# Mutations in a minibinder against TsaE

The target is the tRNA threonylcarbamoyladenosine biosynthesis protein TsaE from the Bacteroidota/Chlorobiota group.

Target sequence: MTEKLPVHTEEFIFDRLGLDDAARWLFDKCASHAVWLFDAPMGAGKTTLIRAIIRRLDAGAFLGSPTFSIVHEYEGREGEKIFHFDLYRLKRFEELADIGFDMYLDRGDLIFVEWPEKALPFLDDYCRIRLEIIDPQTRRLILEKPVS

Starting binder: DDDEDERRRRRKRRLMRLFKRVIKRFQKQLEEFERHNPDPDLVEAAREFYKKLLDMYKRFKKSDNIEEIVRVIRELIEKFKAFIEDFRRERRR

A model of the two together, with the target as the first chain:
């Protein structure tokens, strides 16, 4: 959708040693939302961050970003349904119907979406997480929540 | 071709569920905008658009033309964006 201003933003700065702290911070801030959207340029560490999140959920081995498979499914320690989407290869929004995206939204306890632009028109309750490069060792997480 | 027909009907049902999410999102935005005493003409235009969204949903339930359904949903999403921009500008005044 279009730009929404004002939005509430919070940020967290970390390096590789702080990766688990970054994941914890996201859980503290986003626990009330099932859908987490990840915006980051290539090479910013988006996949590494999601791996840390999956590990923290004790959901088994990380399967990588599902760039070709579109979705990877995990089950958390207490049976939570966790769905990780990578929509990079989607060309048009109607392909979301082909993969059953609406059904995953209804079933998922926690849903991570990389490259979320094509899905944005269909989402109204999410945390939007941006990852920026400060320098080669340091990243900035920016959490954006739209003002209702 | 019963299998192909079933896949096509399933795809259409999933598209309709996605469209319903757009309708619900627009309703929420309109309700929020109305609370802030906005321009009556803009509110009326937005309510008319909401009614058109509901009417199009009913039409699409009867249609088997998936390509037309997708094209129209895309156009409605773009108009939705335009209304949201207008709502934001009005709130800032």
């Amino acid at each position: 959708m279009t730009e929404k201003l004002p939005v509430h933003t919070e940020e967290f700065i970390f390096d590789r040693l702080g990766l688990d702290d970054a994941a914890r911070w996201l859980f503290d801030k986003c626990a009330s939302h099932a859908v987490w959207l990840f915006d980051a340029p290539m090479g910013a560490g988006k996949t590494t961050l999601i791996r840390a999140i999956i590990r923290r959920l004790d959901a088994g081995a990380f399967l990588g970003s599902p760039t070709f498979s579109i979705v990877h499914e995990y089950e958390g320690r207490e049976g939570e349904k966790i769905f990780h989407f990578d929509l990079y290869r989607l060309k048009r929004f109607e392909e979301l119907a082909d993969i059953g995206f609406d059904m995953y939204l209804d079933r998922g306890d926690l849903i991570f979406v990389e490259w979320p632009e094509k899905a944005l028109p269909f989402l109204d309750d999410y945390c939007r997480i941006r990852l920026e490069i400060i320098d080669p060792q340091t990243r900035r997480l920016i959490l954006e929540k739209p003002v209702s | 071709d019963d299998d192909e027909d079933e896949r096509r009907r399933r795809r259409k049902r999933r598209l309709m569920r996605l469209f319903k999410r757009v309708i619900k999102r627009f309703q929420k935005q309109l309700e929020e905008f109305e609370r802030h005493n906005p321009d009556p003409d803009l509110v009326e235009a937005a309510r008319e658009f909401y009614k058109k969204l509901l009417d199009m949903y009913k039409r699409f339930k009867k249609s088997d033309n998936i390509e037309e359904i997708v094209r129209v949903i895309r156009e409605l999403i773009e108009k939705f964006k335009a209304f949201i921009e207008d709502f934001r500008r009005e709130r800032r005044r």

All structures, and all judgments of whether a mutation strengthens, weakens or preserves binding, are computed rather than measured.

## R21K

With R21K, the binder ends up with weaker predicted binding. In the binder's first helix, R21 lies against target L105 and F122 and forms a salt bridge with D106. The mutant cannot be placed reliably on the target. Lysine keeps the charge, so arginine's reach and flat guanidinium group probably matter. The starting design remains the running best.

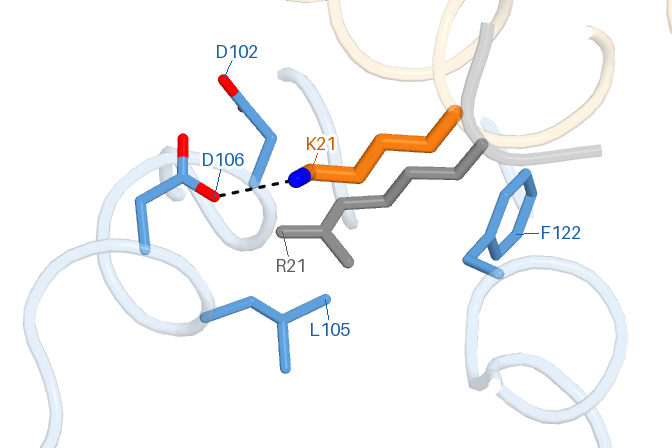
R21K near target D102, L105, D106 and F122, with the old side chain gray, the new one orange and target residues blue. Dashes in these pictures mark polar contacts in a single prediction; a bond that most other predictions lack is treated as absent in the text.

## L15M

Provided L15M is present, the binder's hold is predicted to loosen. L15, in helix 1, rests on target E94 and A97, whereas methionine touches F93 and E94. The branched leucine may fit against A97 better than the flexible methionine does, and it stays.

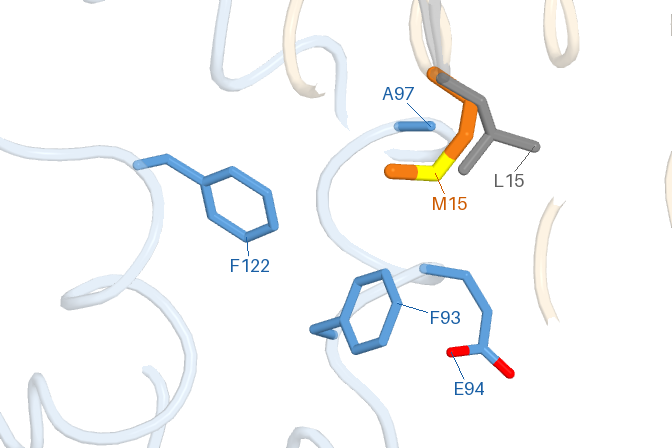
L15M near target F93, E94, A97 and F122.

## R14S

Per the model, binding after R14S moves upward from the running best. R14, in helix 1, hydrogen-bonds to the target backbone at A97 and D98 and lies over A97 and G100. Serine keeps the A97 interactions and adds a hydrogen bond to D102, which binder L18 now also touches. A small polar side chain may let the helix settle more closely. R14S is carried forward.

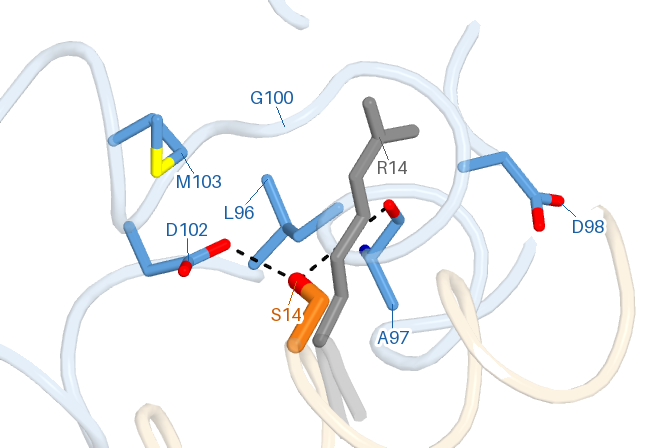
R14S near target A97, D98, G100 and D102.

## R11Y and L15W

Predicted affinity after R11Y and L15W stands far below that of the running best. These helix 1 mutations replace an arginine paired with target D98 and the leucine on E94 and A97, and no dependable bound structure emerges. The rings may crowd the target helix, though their effects cannot be separated. Neither is kept.

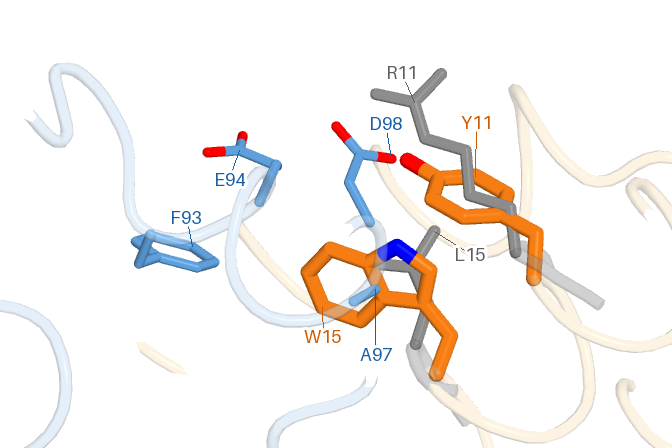
R11Y and L15W near target F93, E94, A97 and D98.

## R11F and R25Q

In this binder, R11F with R25Q leaves predicted binding essentially unaltered. F11 trades the salt bridge to target D98 for packing on E94, A97 and D98, while binder L15 shifts from E94 to F93. Farther along helix 1, Q25 keeps arginine's hydrogen bonds to the target backbone at P121 and L123 and adds one at L120, but of its packing contacts retains only D124.

Neither is adopted. An aromatic ring at position 11 appears tolerable here, which suggests that L15W contributes to the previous mutant's decline.

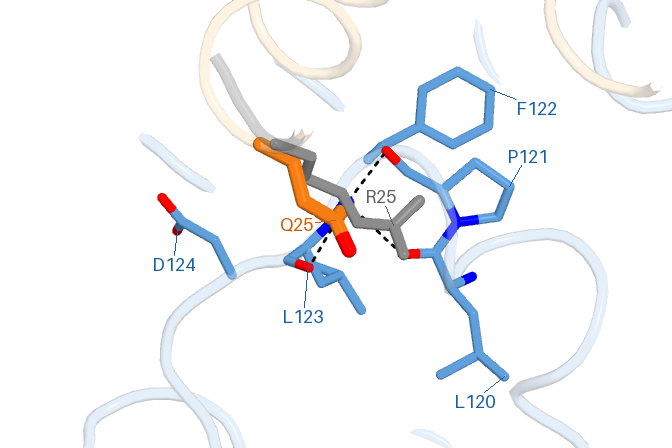
R25Q near target L120, P121, L123 and D124.

## S14D and V70H

With S14D and V70H, the binder is predicted to grip the target far worse. No credible complex is obtained. Aspartate would put a negative charge where serine bonds to target D102, and histidine is bulkier and more polar than the helix 3 valine resting on F93 and E94. Either could be responsible, and both are dropped.

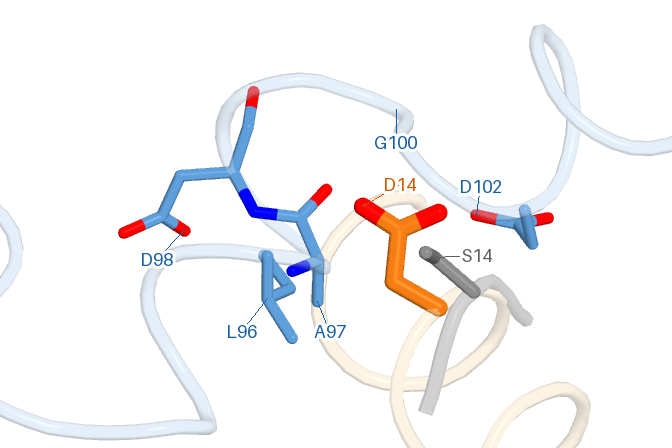
S14D laid onto the earlier design's pose, near target A97, D98 and D102.

## S14T and R74Q

As for S14T with R74Q, the binder ends up binding far worse in the prediction. T14 still touches target A97 but lacks serine's hydrogen bonds to that residue's backbone and to D102, perhaps because the added methyl group misaligns the hydroxyl. In helix 3, Q74 stays on target F93 but loses the salt bridge to E94. This mutant cannot distinguish the two losses, and the running best is unchanged.

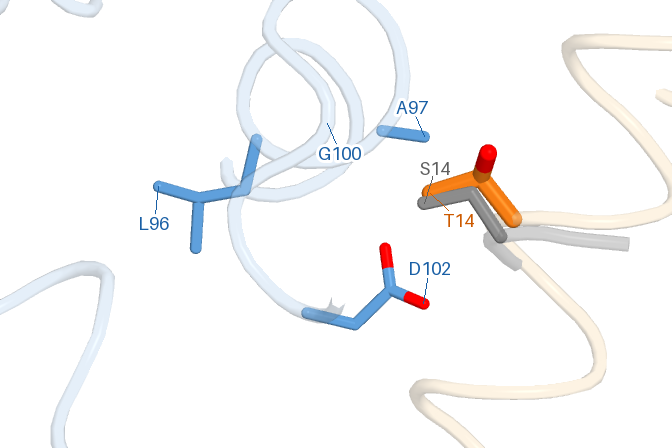
S14T near target L96, A97, G100 and D102.

## Q29H and E32Y

Provided Q29H and E32Y are both present, the hold is expected to tighten. Neither original residue, late in helix 1, touches the target consistently in the running best. H29 now lies against L5, and Y32 against L5 and P6, in the target's N-terminal loop. The rings probably extend the interface by covering these nonpolar side chains. The pair is carried forward.

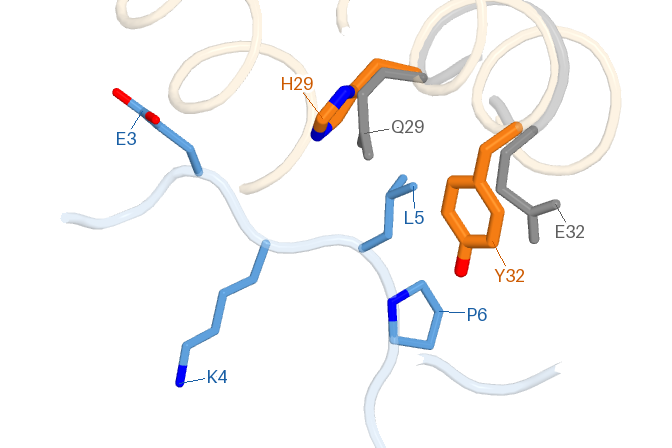
Q29H and E32Y near target E3, K4, L5 and P6.

## V22A

Per the model, V22A moves binding upward. Both valine and alanine at this helix 1 position touch target F122, but the surroundings rearrange. Binder R25 exchanges its backbone hydrogen bonds at target P121 and L123 for one at L120 and leaves F122. Binder K28 gains packing on D124, and I77 on F93. The smaller side chain may allow closer seating, although the contacts do not settle the cause. V22A joins the running best.

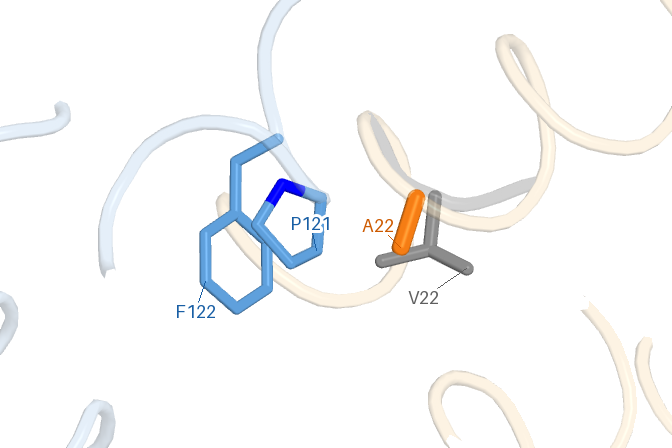
V22A near target P121 and F122.

## V70A and F80Y

Computed affinity after V70A and F80Y stands below that of the running best. In helix 3, V70 rests on target E94, whereas alanine only grazes F93 and E94. F80 has marginal contact with target E3, and tyrosine has no lasting contact. Lost packing at position 70 is a plausible cause, but it is not isolated. Both mutations are discarded.

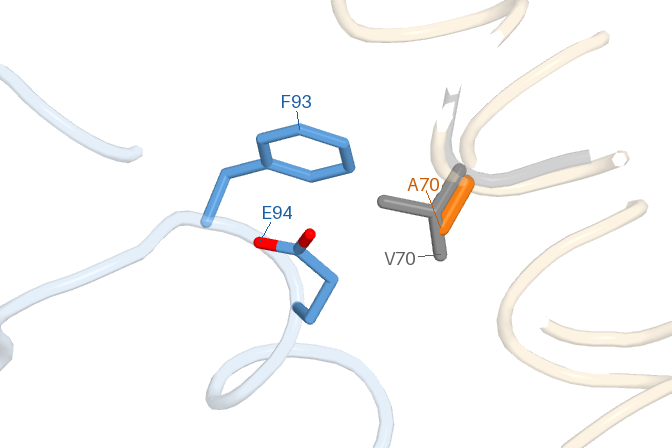
V70A near target F93 and E94.

## R25K and K28H

In this binder, R25K with K28H boosts predicted binding. In helix 1, K25 keeps the hydrogen bond to the target backbone at L120 and adds one at L123, while its packing moves from P121 and D124 to L123 and D124. H28 replaces lysine's salt bridge to D124 with a hydrogen bond and also reaches L5. Histidine seems suited to a site between an acidic and a nonpolar residue, though the gain belongs to the pair. Both are kept.

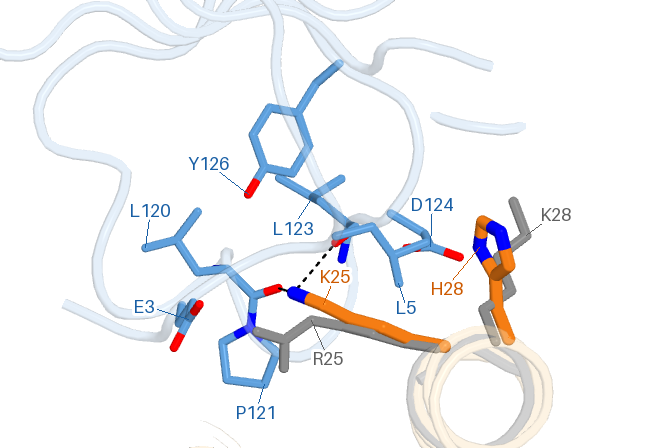
R25K and K28H near target L5, L120, P121, L123 and D124.

## V70E and R88Y

With V70E and R88Y, the modelled grip is far worse. Both lie in helix 3. E70 brings a negative charge against target E94, and Y88 gives up arginine's salt bridge to E3 for contacts with K4 and hydrogen bonds to the K4 and L5 backbone. Binder K25 also loses packing on L123, and H28 on D124. Repulsion and the lost charge pair may outweigh the new bonds. Neither mutation is retained.

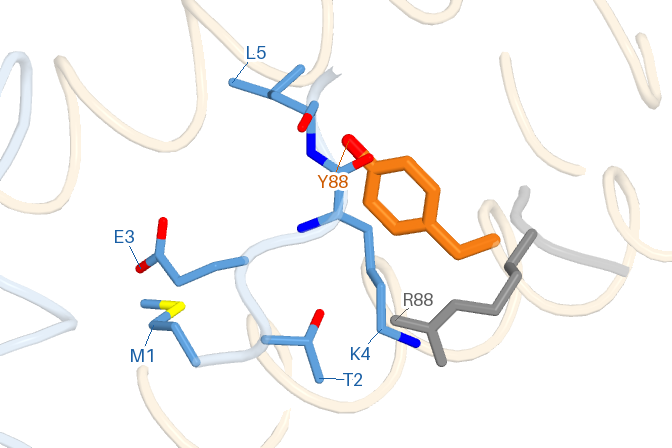
R88Y near target E3, K4 and L5.

## R74E

As for R74E, the binder is predicted to bind about as well as before, and R74 stays. Glutamate remains against target F93 but turns the salt bridge with E94 into a like-charge approach. That bridge therefore seems dispensable, which makes S14T the likelier cause of the decline with S14T and R74Q.

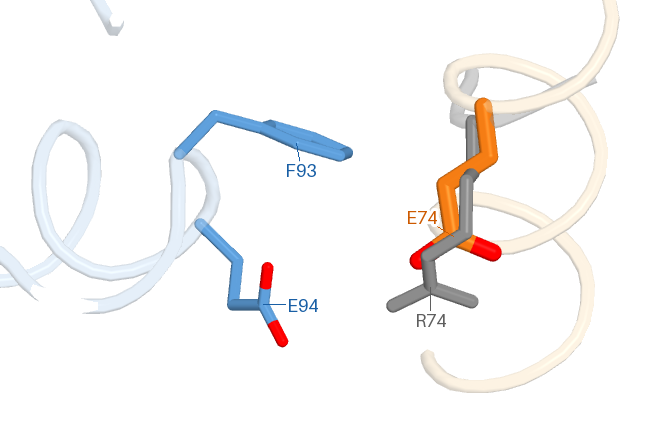
R74E near target F93 and E94.

## N65D and I84L

Provided N65D and I84L are present together, predicted binding roughly holds. Position 65, in a binder loop, has no persistent target contact as either residue. In helix 3, I84 lies against target E3, whereas leucine only brushes T2, and binder H28 loses packing on D124. These contacts appear to matter little, and the running best stands.

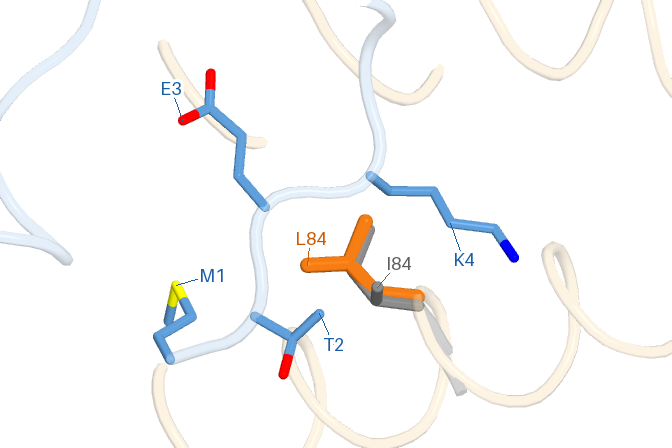
I84L near target T2, E3 and K4.

## K24Q and I84L

Per the model, binding after K24Q and I84L moves neither appreciably up nor down. In helix 1, K24 only skims target D124, and glutamine makes no sustained contact. L84 here touches E3 as isoleucine does. With so little changed at the interface, a level outcome is unsurprising. Neither is carried forward.

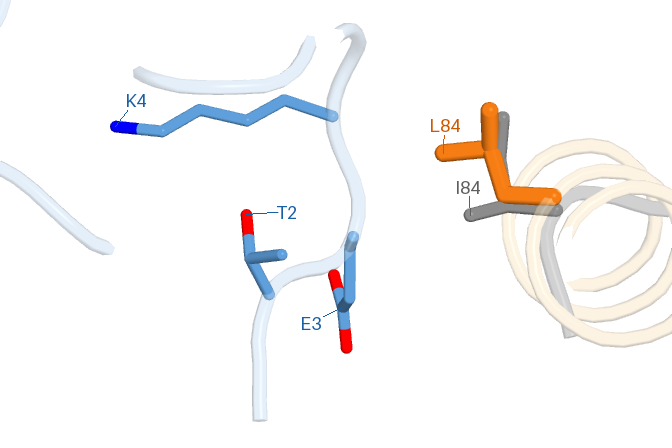
I84L near target T2, E3 and K4.

## The final design

The best design overall carries R14S, V22A, R25K, K28H, Q29H and E32Y. It is predicted to bind far better than the starting design, with a confidently modelled interface.

Final binder: DDDEDERRRRRKRSLMRLFKRAIKKFQHHLEYFERHNPDPDLVEAAREFYKKLLDMYKRFKKSDNIEEIVRVIRELIEKFKAFIEDFRRERRR

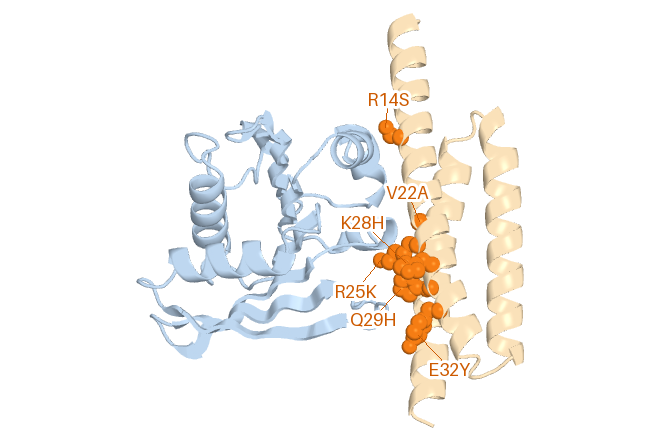
The whole final complex, with the target pale blue, the binder pale orange and side chains that differ from the start as orange spheres.

## What the predictions favor against TsaE

Binder helix 1 carries most of the interface. The predictions favor nonpolar side chains on the target's F93, L96, A97 and F122 surface: leucine at binder positions 15 and 18, alanine over valine at 22, and isoleucines 73 and 77 from helix 3, although 18, 73 and 77 are untested. Beside this surface, they favor serine at 14 for target D102 and arginine at 21 for D106. Lysine at 25, with rings at 28, 29 and 32, extends the interface across target L123, D124, L5 and P6.

The predictions argue against lysine at 21 and methionine at 15. Tryptophan at 15, aspartate or threonine at 14, histidine, alanine or glutamate at 70, and tyrosine at 88 are also suspect, though each is tested only in a pair. Charge pairing alone is a poor guide, since mutants lacking the salt bridges from binder positions 11, 28 or 74 can maintain or improve predicted binding.